The target is a DHHA1 domain-containing protein from an uncultured bacterium, and the sequence used here may be just one domain of it. Its site is mostly helical, a stretch of leucines, isoleucines and small residues bordered by polar and charged side chains.

The target sequence: MATSLLTGIITDTDNFTNSATSDTAIAAAGDLIRRGGNLNMINDQVVRNKSISLLRLWGDVLNRLNKHVGLDMVYTYITQADLSKHKISETDSEGIANFLNNLDEGKMALILKETQEGKIKGSFRTTKDDVDVSALAKKLGGGGHKKAAGFTTTGTIEEVVTKITTL

Our starting design, a helical minibinder of 74 residues: RSKEQAFLLLGVVYAGKSALERGNAKLARRFLDEIGKYLPPEQRRAIEAIRNDDDEEDELERLFDELEEEFMRQ

Predicted starting complex, target first:
């Protein structure tokens, strides 16, 4: 099983995230390091558990962070392959969603997660008082509260990202 | 630096390593530049000295490995 190391090398295989990903990811990284002492929720989940596997998953997630310019929304995704690669349960990946809630980049954040049942679960969050994420979630078959809403839908991550880019 | 900041810096090291695994040395370098803002001047100068030539990915990987080890000890 050779090495098909070429697969990893060739691949910015996350082609469906290929717009302003780099600038958004760098801004998010800088913001988080700068605000480290003020992010108590992240401190409890990451520092006390000392989960290197979760930090490695976080690195992949940050790499894929992209921006919907029209909505001023940052978004990313977690696949079942990501969870298997890093040996992280769906439950333990919740810390990554909470981390994204604290970003200043964008008016709102969306994380998409593949479920074991083959569906896509989306979670919208915002800290901005003039943003209502429940309206966006409703367009995708879900709902929730003004600052925290979600949906579950069928399809692939790529298909759902395409729906989001046309919103 | 606090233990919390060291863990966040380690997370950004993993973002940079992930970028290298995907063949994106340009993005990896930008993550490294962000980390460099929190390093002593000698280490920051070493980052700034990496040329964007045929050896760049090896040099970036070496620096990320060194930083990983450093931040894991904190």
């Amino acid at each position: 099983m050779a090495t098909s190391l070429l697969t990893g090398i060739i691949t910015d295989t996350d082609n469906f995230t290929n717009s302003a990903t780099s600038d958004t990811a760098i801004a998010a990284a800088g913001d988080l390091i700068r605000r480290g002492g003020n992010l108590n929720m992240i401190n409890d989940q990451v520092v006390r558990n000392k989960s290197i596997s979760l930090l490695r998953l976080w690195g992949d997630v940050l790499n894929r962070l992209n921006k919907h310019v029209g909505l001023d929304m940052v978004y990313t995704y977690i696949t079942q392959a990501d969870l298997s690669k890093h040996k992280i349960s769906e439950t333990d990946s919740e810390g990554i969603a909470n981390f994204l809630n604290n970003l200043d980049e964008g008016k709102m954040a969306l994380i998409l997660k593949e479920t074991q049942e083959g569906k896509i679960k989306g979670s919208f969050r915002t800290t901005k008082d003039d943003v209502d994420v429940s309206a966006l979630a409703k367009k995708l078959g879900g709902g929730g509260h003004k600052k925290a809403a979600g949906f579950t839908t069928t399809g692939t991550i790529e298909e759902v990202v395409t729906k989001i880019t046309t919103l | 630096r606090s233990k919390e900041q060291a863990f966040l810096l380690l997370g950004v090291v993993y973002a940079g390593k992930s970028a290298l695994e995907r063949g994106n040395a340009k993005l990896a370098r930008r993550f490294l530049d962000e980390i460099g803002k929190y390093l002593p001047p000698e280490q920051r100068r070493a980052i700034e000295a990496i040329r964007n030539d045929d050896d760049e990915e090896d040099e970036l990987e070496r620096l990320f490995d060194e930083l990983e080890e450093e931040f894991m000890r904190q």

All structures and binding changes here are computed predictions, not measurements. Each round makes substitutions in the reference, meaning the best design so far, and is compared with it.

We begin with F7E and R22D. The binder's Phe7 rests against target Val46, Val47 and Leu55, and its Arg22 hydrogen-bonds to target Asn63. What happens to predicted binding if we go with this pair? It gets much weaker. The variant has no reliable placement on the target, so we cannot read its contacts. An aspartate near target Asp60 may be repelled, but the two effects cannot be separated. The starting design remains the reference.

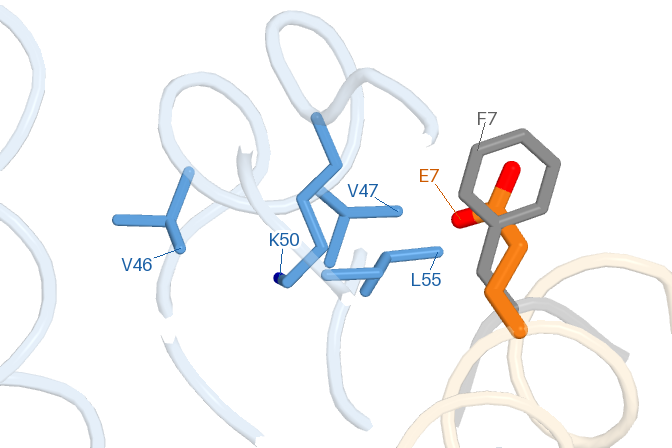
F7E beside target Val46, Val47 and Leu55, with the old side chain gray, the new one orange and target residues blue. The close-ups each come from a single predicted structure, whose polar contacts are dashed; only those that persist from model to model count as bonds in the text.

Assume G11D and R30K are introduced. The binder's Gly11 grazes target Leu55 and Gly59, while its Arg30 forms a salt bridge with target Asp23 and leans on Ile26. Is binding predicted to drop? Yes, steeply, and no dependable complex emerges. Lysine keeps the positive charge, so one suspect is the aspartate, which may be pushed into a space with little room or water.

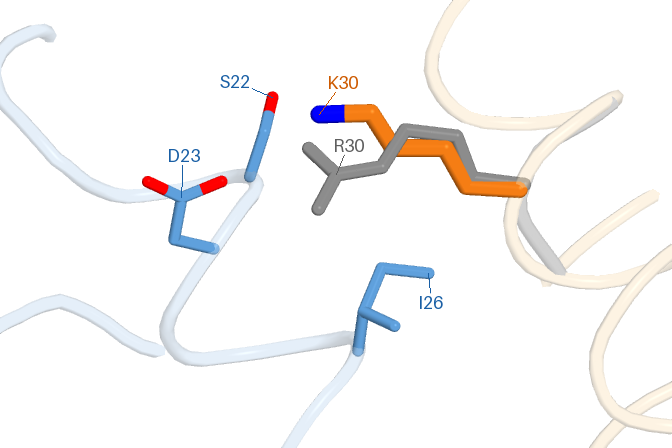
R30K overlaid on the reference pose, near target Ser22, Asp23 and Ile26.

On the binder's first helix, Tyr14 lies against target Leu55 and Arg56, and the binder's Ser18 hydrogen-bonds to target Asp60. Would you expect Y14N with S18Y to favour or disfavour binding? It strongly disfavours predicted binding, leaving the binder's position uncertain. Plausibly, asparagine is too short to replace the ring's packing, while tyrosine is too large for the serine's place.

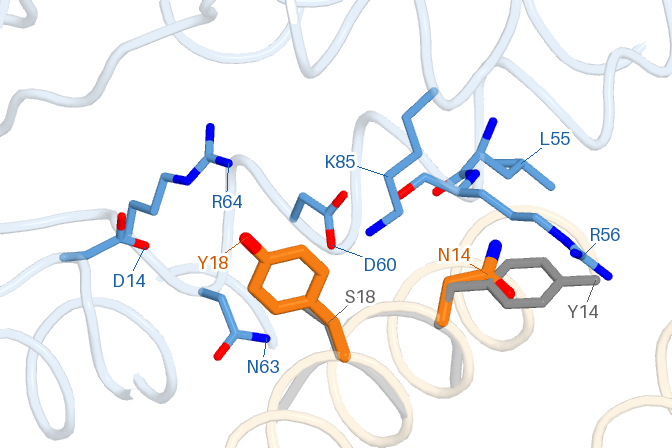
S18Y and Y14N overlaid on the reference pose, with target Leu55, Arg56, Asp60 and Asn63.

Now take V12Y and Y14Q. The binder's Val12 meets target Ala29 and Ile33, and its Tyr14 again covers target Leu55 and Arg56. What would you expect these to do to binding strength, if anything? The prediction is that they weaken it greatly. With no trustworthy structure, we can only infer crowding at position 12, lost aromatic packing at 14, or both.

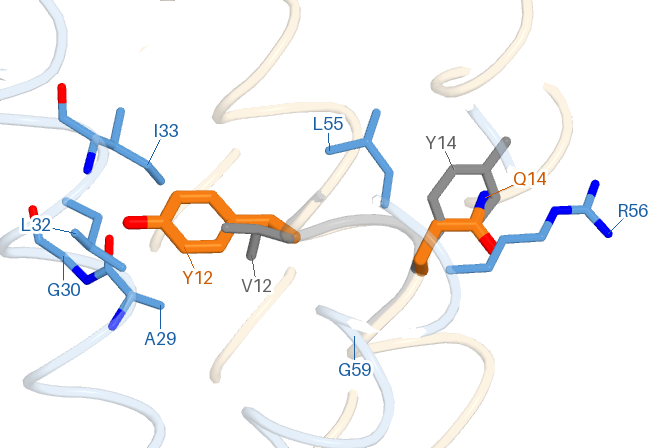
V12Y and Y14Q superimposed on the reference pose, with target Ala29, Ile33, Leu55 and Arg56.

Judge the variant with E21Q and L27M. The binder's Glu21 pairs with target Lys85 but sits near the like-charged Asp60, and the binder's Leu27 touches target Ser22 and Ile26. Does modelled binding drop? No, it holds roughly steady. The new Gln21 only brushes target Lys85, and the new Met27 keeps the contact with target Ser22 alone. Losing an attraction and a repulsion together may even out. We keep the same reference.

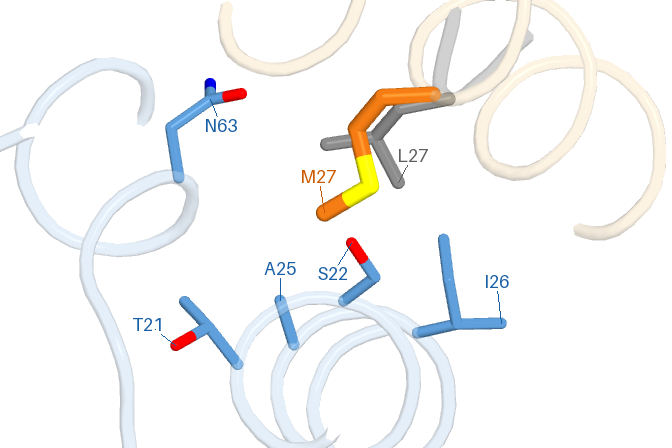
L27M beside target Ser22, Ile26 and Asn63.

F7L and F31V each replace a ring. The binder's Phe7 contacts target Val46, Val47 and Leu55, and its Phe31, on the second helix, sits among target Ala25, Ile26, Ala29 and Leu62. What happens to predicted binding? It becomes far weaker, with no convincing bound arrangement. Valine probably cannot fill the space at 31, though the change at 7 may contribute.

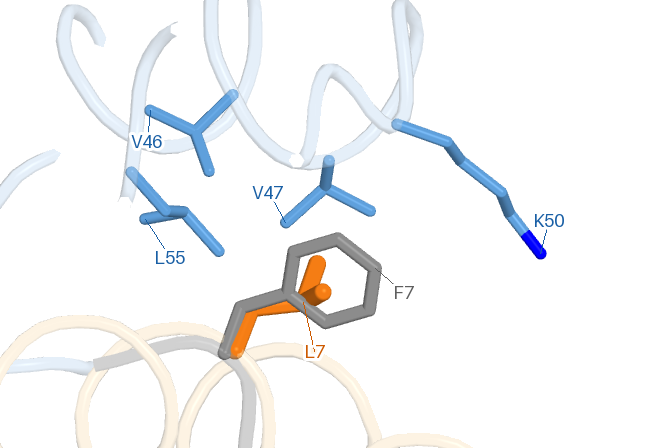
F7L overlaid on the reference pose, near target Val46, Val47, Lys50 and Leu55.

Suppose we introduce L8R and A15L. The binder's Leu8 lies on target Leu32 and Gly36. Its Ala15 fits against target Gly59 and Leu62, with a backbone hydrogen bond to Asn63. Is binding predicted to fall? Yes, a long way, and the binder cannot be placed with confidence. Arginine would bring charge to a nonpolar patch, and leucine could wedge apart closely packed helices.

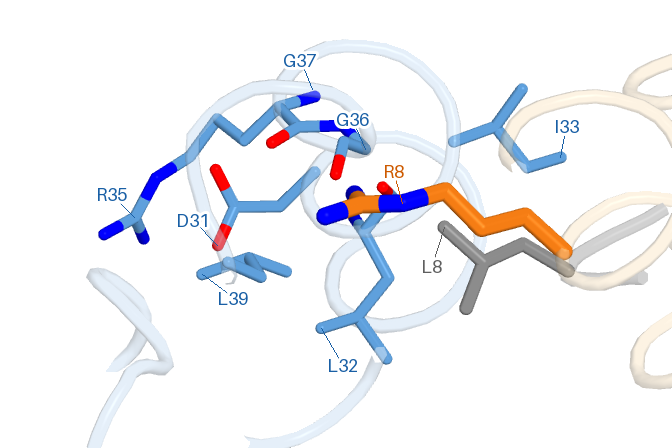
L8R superimposed on the reference pose, among target Leu32, Ile33, Arg35 and Gly36.

Consider Q5I with R30Y. The binder's Gln5 hardly reaches target Ile33, whereas its Arg30 engages target Asp23 and Ile26. Does the pair favour or disfavour modelled binding? It disfavours it heavily. The new contacts are unclear, but tyrosine cannot form the salt bridge to target Asp23, which may be part of the reason.

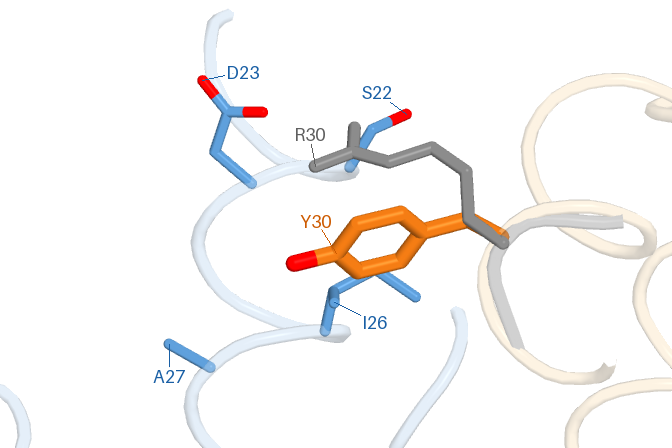
R30Y overlaid on the reference pose, with target Ser22, Asp23, Ile26 and Ala27.

The binder's Leu10 rests on target Leu55, and its Gly23 lies in a loop with no lasting target contact. What would you expect from L10Q and G23A? Binding is predicted to weaken sharply, and the complex is poorly defined. Glutamine may be too polar for its leucine neighbour, or the loop may need a backbone shape that comes easily only to glycine.

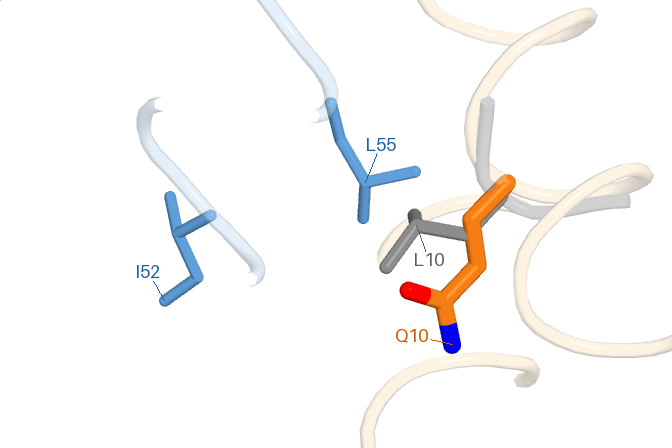
L10Q beside target Ile52 and Leu55.

Now judge L8I with F31V. The binder's Leu8 touches target Leu32 and Gly36, and its Phe31 occupies the hollow around target Ala29 and Leu62. Does computed binding drop? Yes, severely, with no settled placement. Both replacements are hydrophobic, so shape is the likelier problem: they branch next to the backbone, and valine has much less reach than phenylalanine.

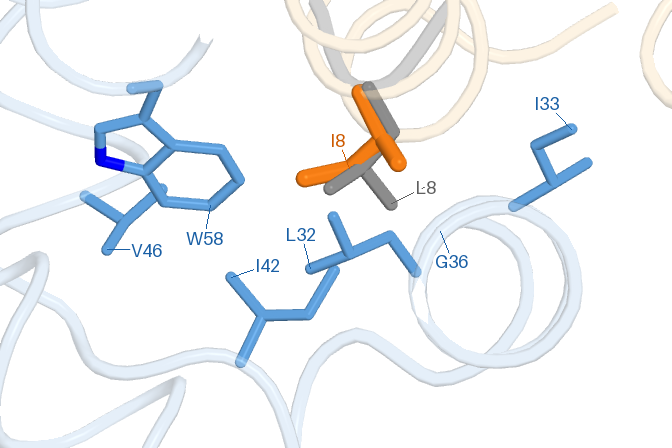
L8I among target Leu32, Ile33, Gly36 and Trp58.

L27K and F31W alter adjacent turns of the binder's second helix. Its Leu27 lies on target Ser22 and Ile26, and its Phe31 on target Ala25, Ile26, Ala29 and Leu62. What happens to predicted binding if we make both? It improves. The new Lys27 touches target Ser22 and Asn63 and hydrogen-bonds to the Asn63 backbone. The new Trp31 keeps the old ring's partners and also packs against and hydrogen-bonds to that asparagine, although binder Val12 loses target Ala29. Lysine's amine and tryptophan's ring NH are both donors, so the added bonds plausibly explain the gain, but neither substitution can take sole credit. This variant becomes the reference.

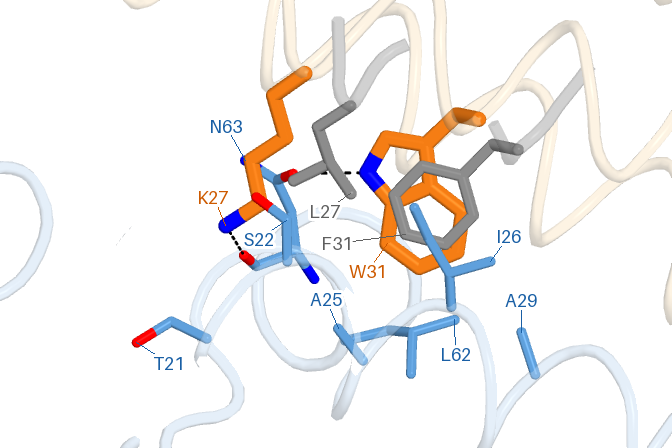
F31W and L27K with target Ser22, Ala25, Ile26, Ala29, Leu62 and Asn63.

Assume F7E and W31F are made in this new reference. The binder's Phe7 has target Val46, Val47 and Leu55 as neighbours, and its Trp31 fills the hollow and bonds to target Asn63. Is binding predicted to drop? No, it is predicted to rise. The new Glu7 lies against target Leu39 and Leu55, and the restored Phe31 keeps the tryptophan's packing partners without the hydrogen bond. Binder Glu4, Leu8 and Val12 gain contacts with target Gly37, Gly36 and Ala29 respectively, while binder Gln5 and Arg30 let go of target Ile33 and Ser22.

The first helix may be settling closer to the target's loop. Notice that F7E also appeared in the first round, so that loss may reflect its partner R22D or the different background. Both substitutions go forward into the reference, alongside Lys27.

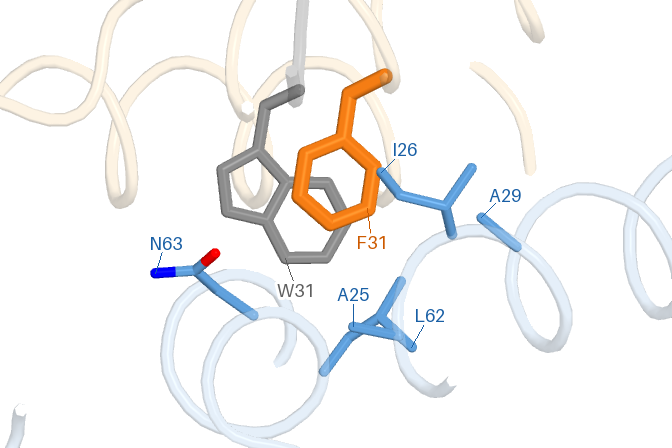
W31F among target Ala25, Ile26, Ala29, Leu62 and Asn63.

The binder's Phe31 is back in its hollow, and its Glu68, on the fourth helix, forms a salt bridge with target Arg56. Do F31V and E68I favour or disfavour predicted binding? They strongly disfavour it, and no reliable complex results. An underfilled hollow and a lost charge pair are both reasonable explanations. Valine at 31 has accompanied a large loss each time, though always with another substitution.

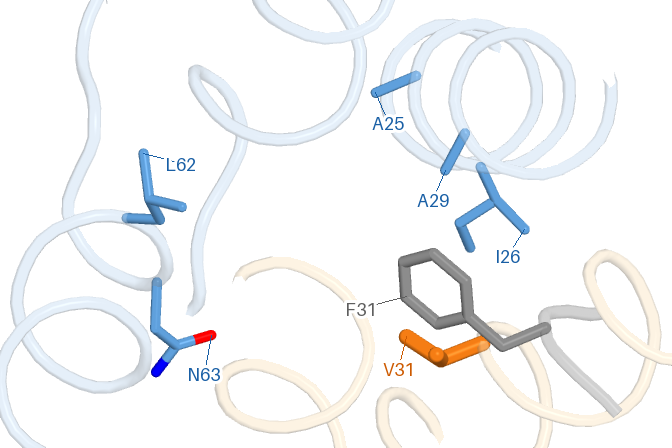
F31V beside target Ala25, Ile26, Ala29, Leu62 and Asn63.

Take F31Y and E34P. The binder's Phe31 spans from target Ile26 to Asn63, and its Glu34 lies against target Ile26 and Gly30. What would you expect them to do, if anything? They greatly weaken predicted binding, and the bound geometry is uncertain. Proline lacks the backbone NH that a helix uses and may distort this one, while tyrosine's hydroxyl may not fit the hollow.

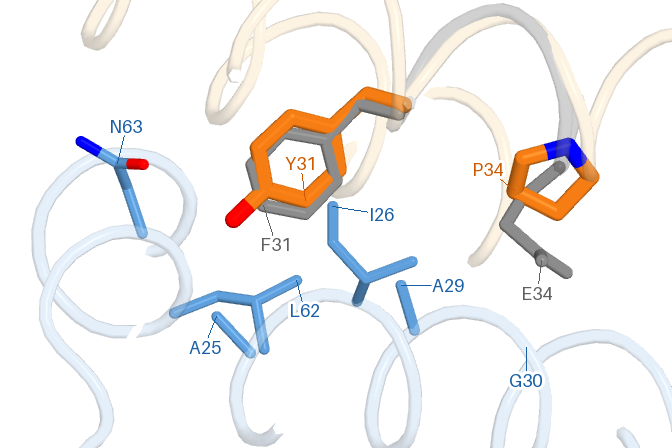
F31Y and E34P overlaid on the reference pose, with target Ile26, Ala29, Gly30 and Leu62.

Judge E34A with M72L. The binder's Glu34 contacts target Ile26 and Gly30, and its Met72 touches target Ile52 and makes a backbone hydrogen bond with Arg48. Does modelled binding drop? Yes, plainly, though less than in the previous round. The new Ala34 merely skims target Ile33, the new Leu72 keeps target Ile52 but not the hydrogen bond, and binder Glu7 loses target Leu55. The shorter side chains probably loosen the edges of the interface, and neither is kept.

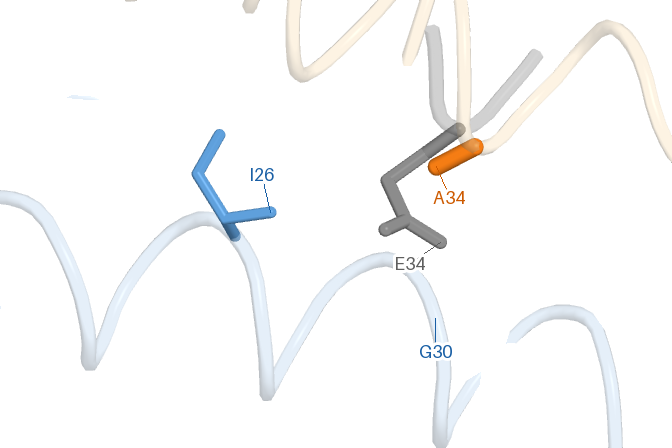
E34A beside target Ile26 and Gly30.

The best design is therefore the one from round twelve. It differs from the start only by F7E and L27K, and is predicted, with a confident interface, to bind far better.

Its sequence: RSKEQAELLLGVVYAGKSALERGNAKKARRFLDEIGKYLPPEQRRAIEAIRNDDDEEDELERLFDELEEEFMRQ

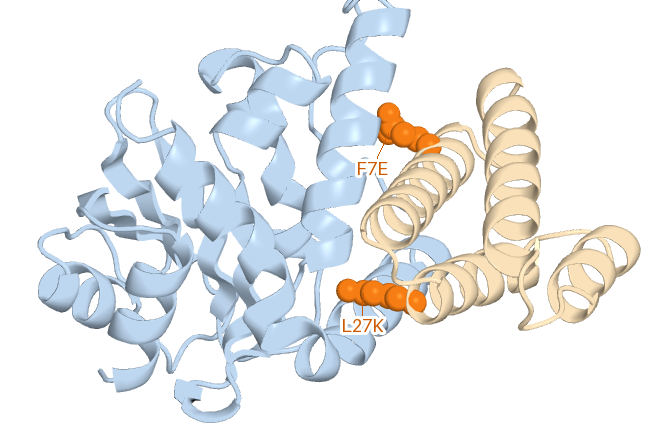
The whole final complex, with the target pale blue, the binder pale orange and the side chains changed by F7E and L27K as orange spheres.

So what does this target want from a binder? Because the substitutions come in pairs, lessons about single positions are inferences. The predictions favour a closely fitted nonpolar centre: binder Leu8, Leu9 and Val12 against the target helix bearing Ala29, Leu32 and Ile33, binder Leu10 and Tyr14 over target Leu55, and a small residue at binder position 15 facing target Gly59. Binder position 31 does best with phenylalanine or tryptophan.

Around that centre they favour polar partners: binder Lys27 reaching target Asn63, binder Ser18 and Arg22 meeting target Asp60, and salt bridges from binder Arg30 and Glu68 to target Asp23 and Arg56. Binder position 7 can take glutamate in this setting, and its Glu34 and Met72 are best left in place. The predictions argue against valine at 31, bulk at 12, 15 or 18, polar replacements at 8, 10 or 14, aspartate at 11 or 22, and proline within the second helix.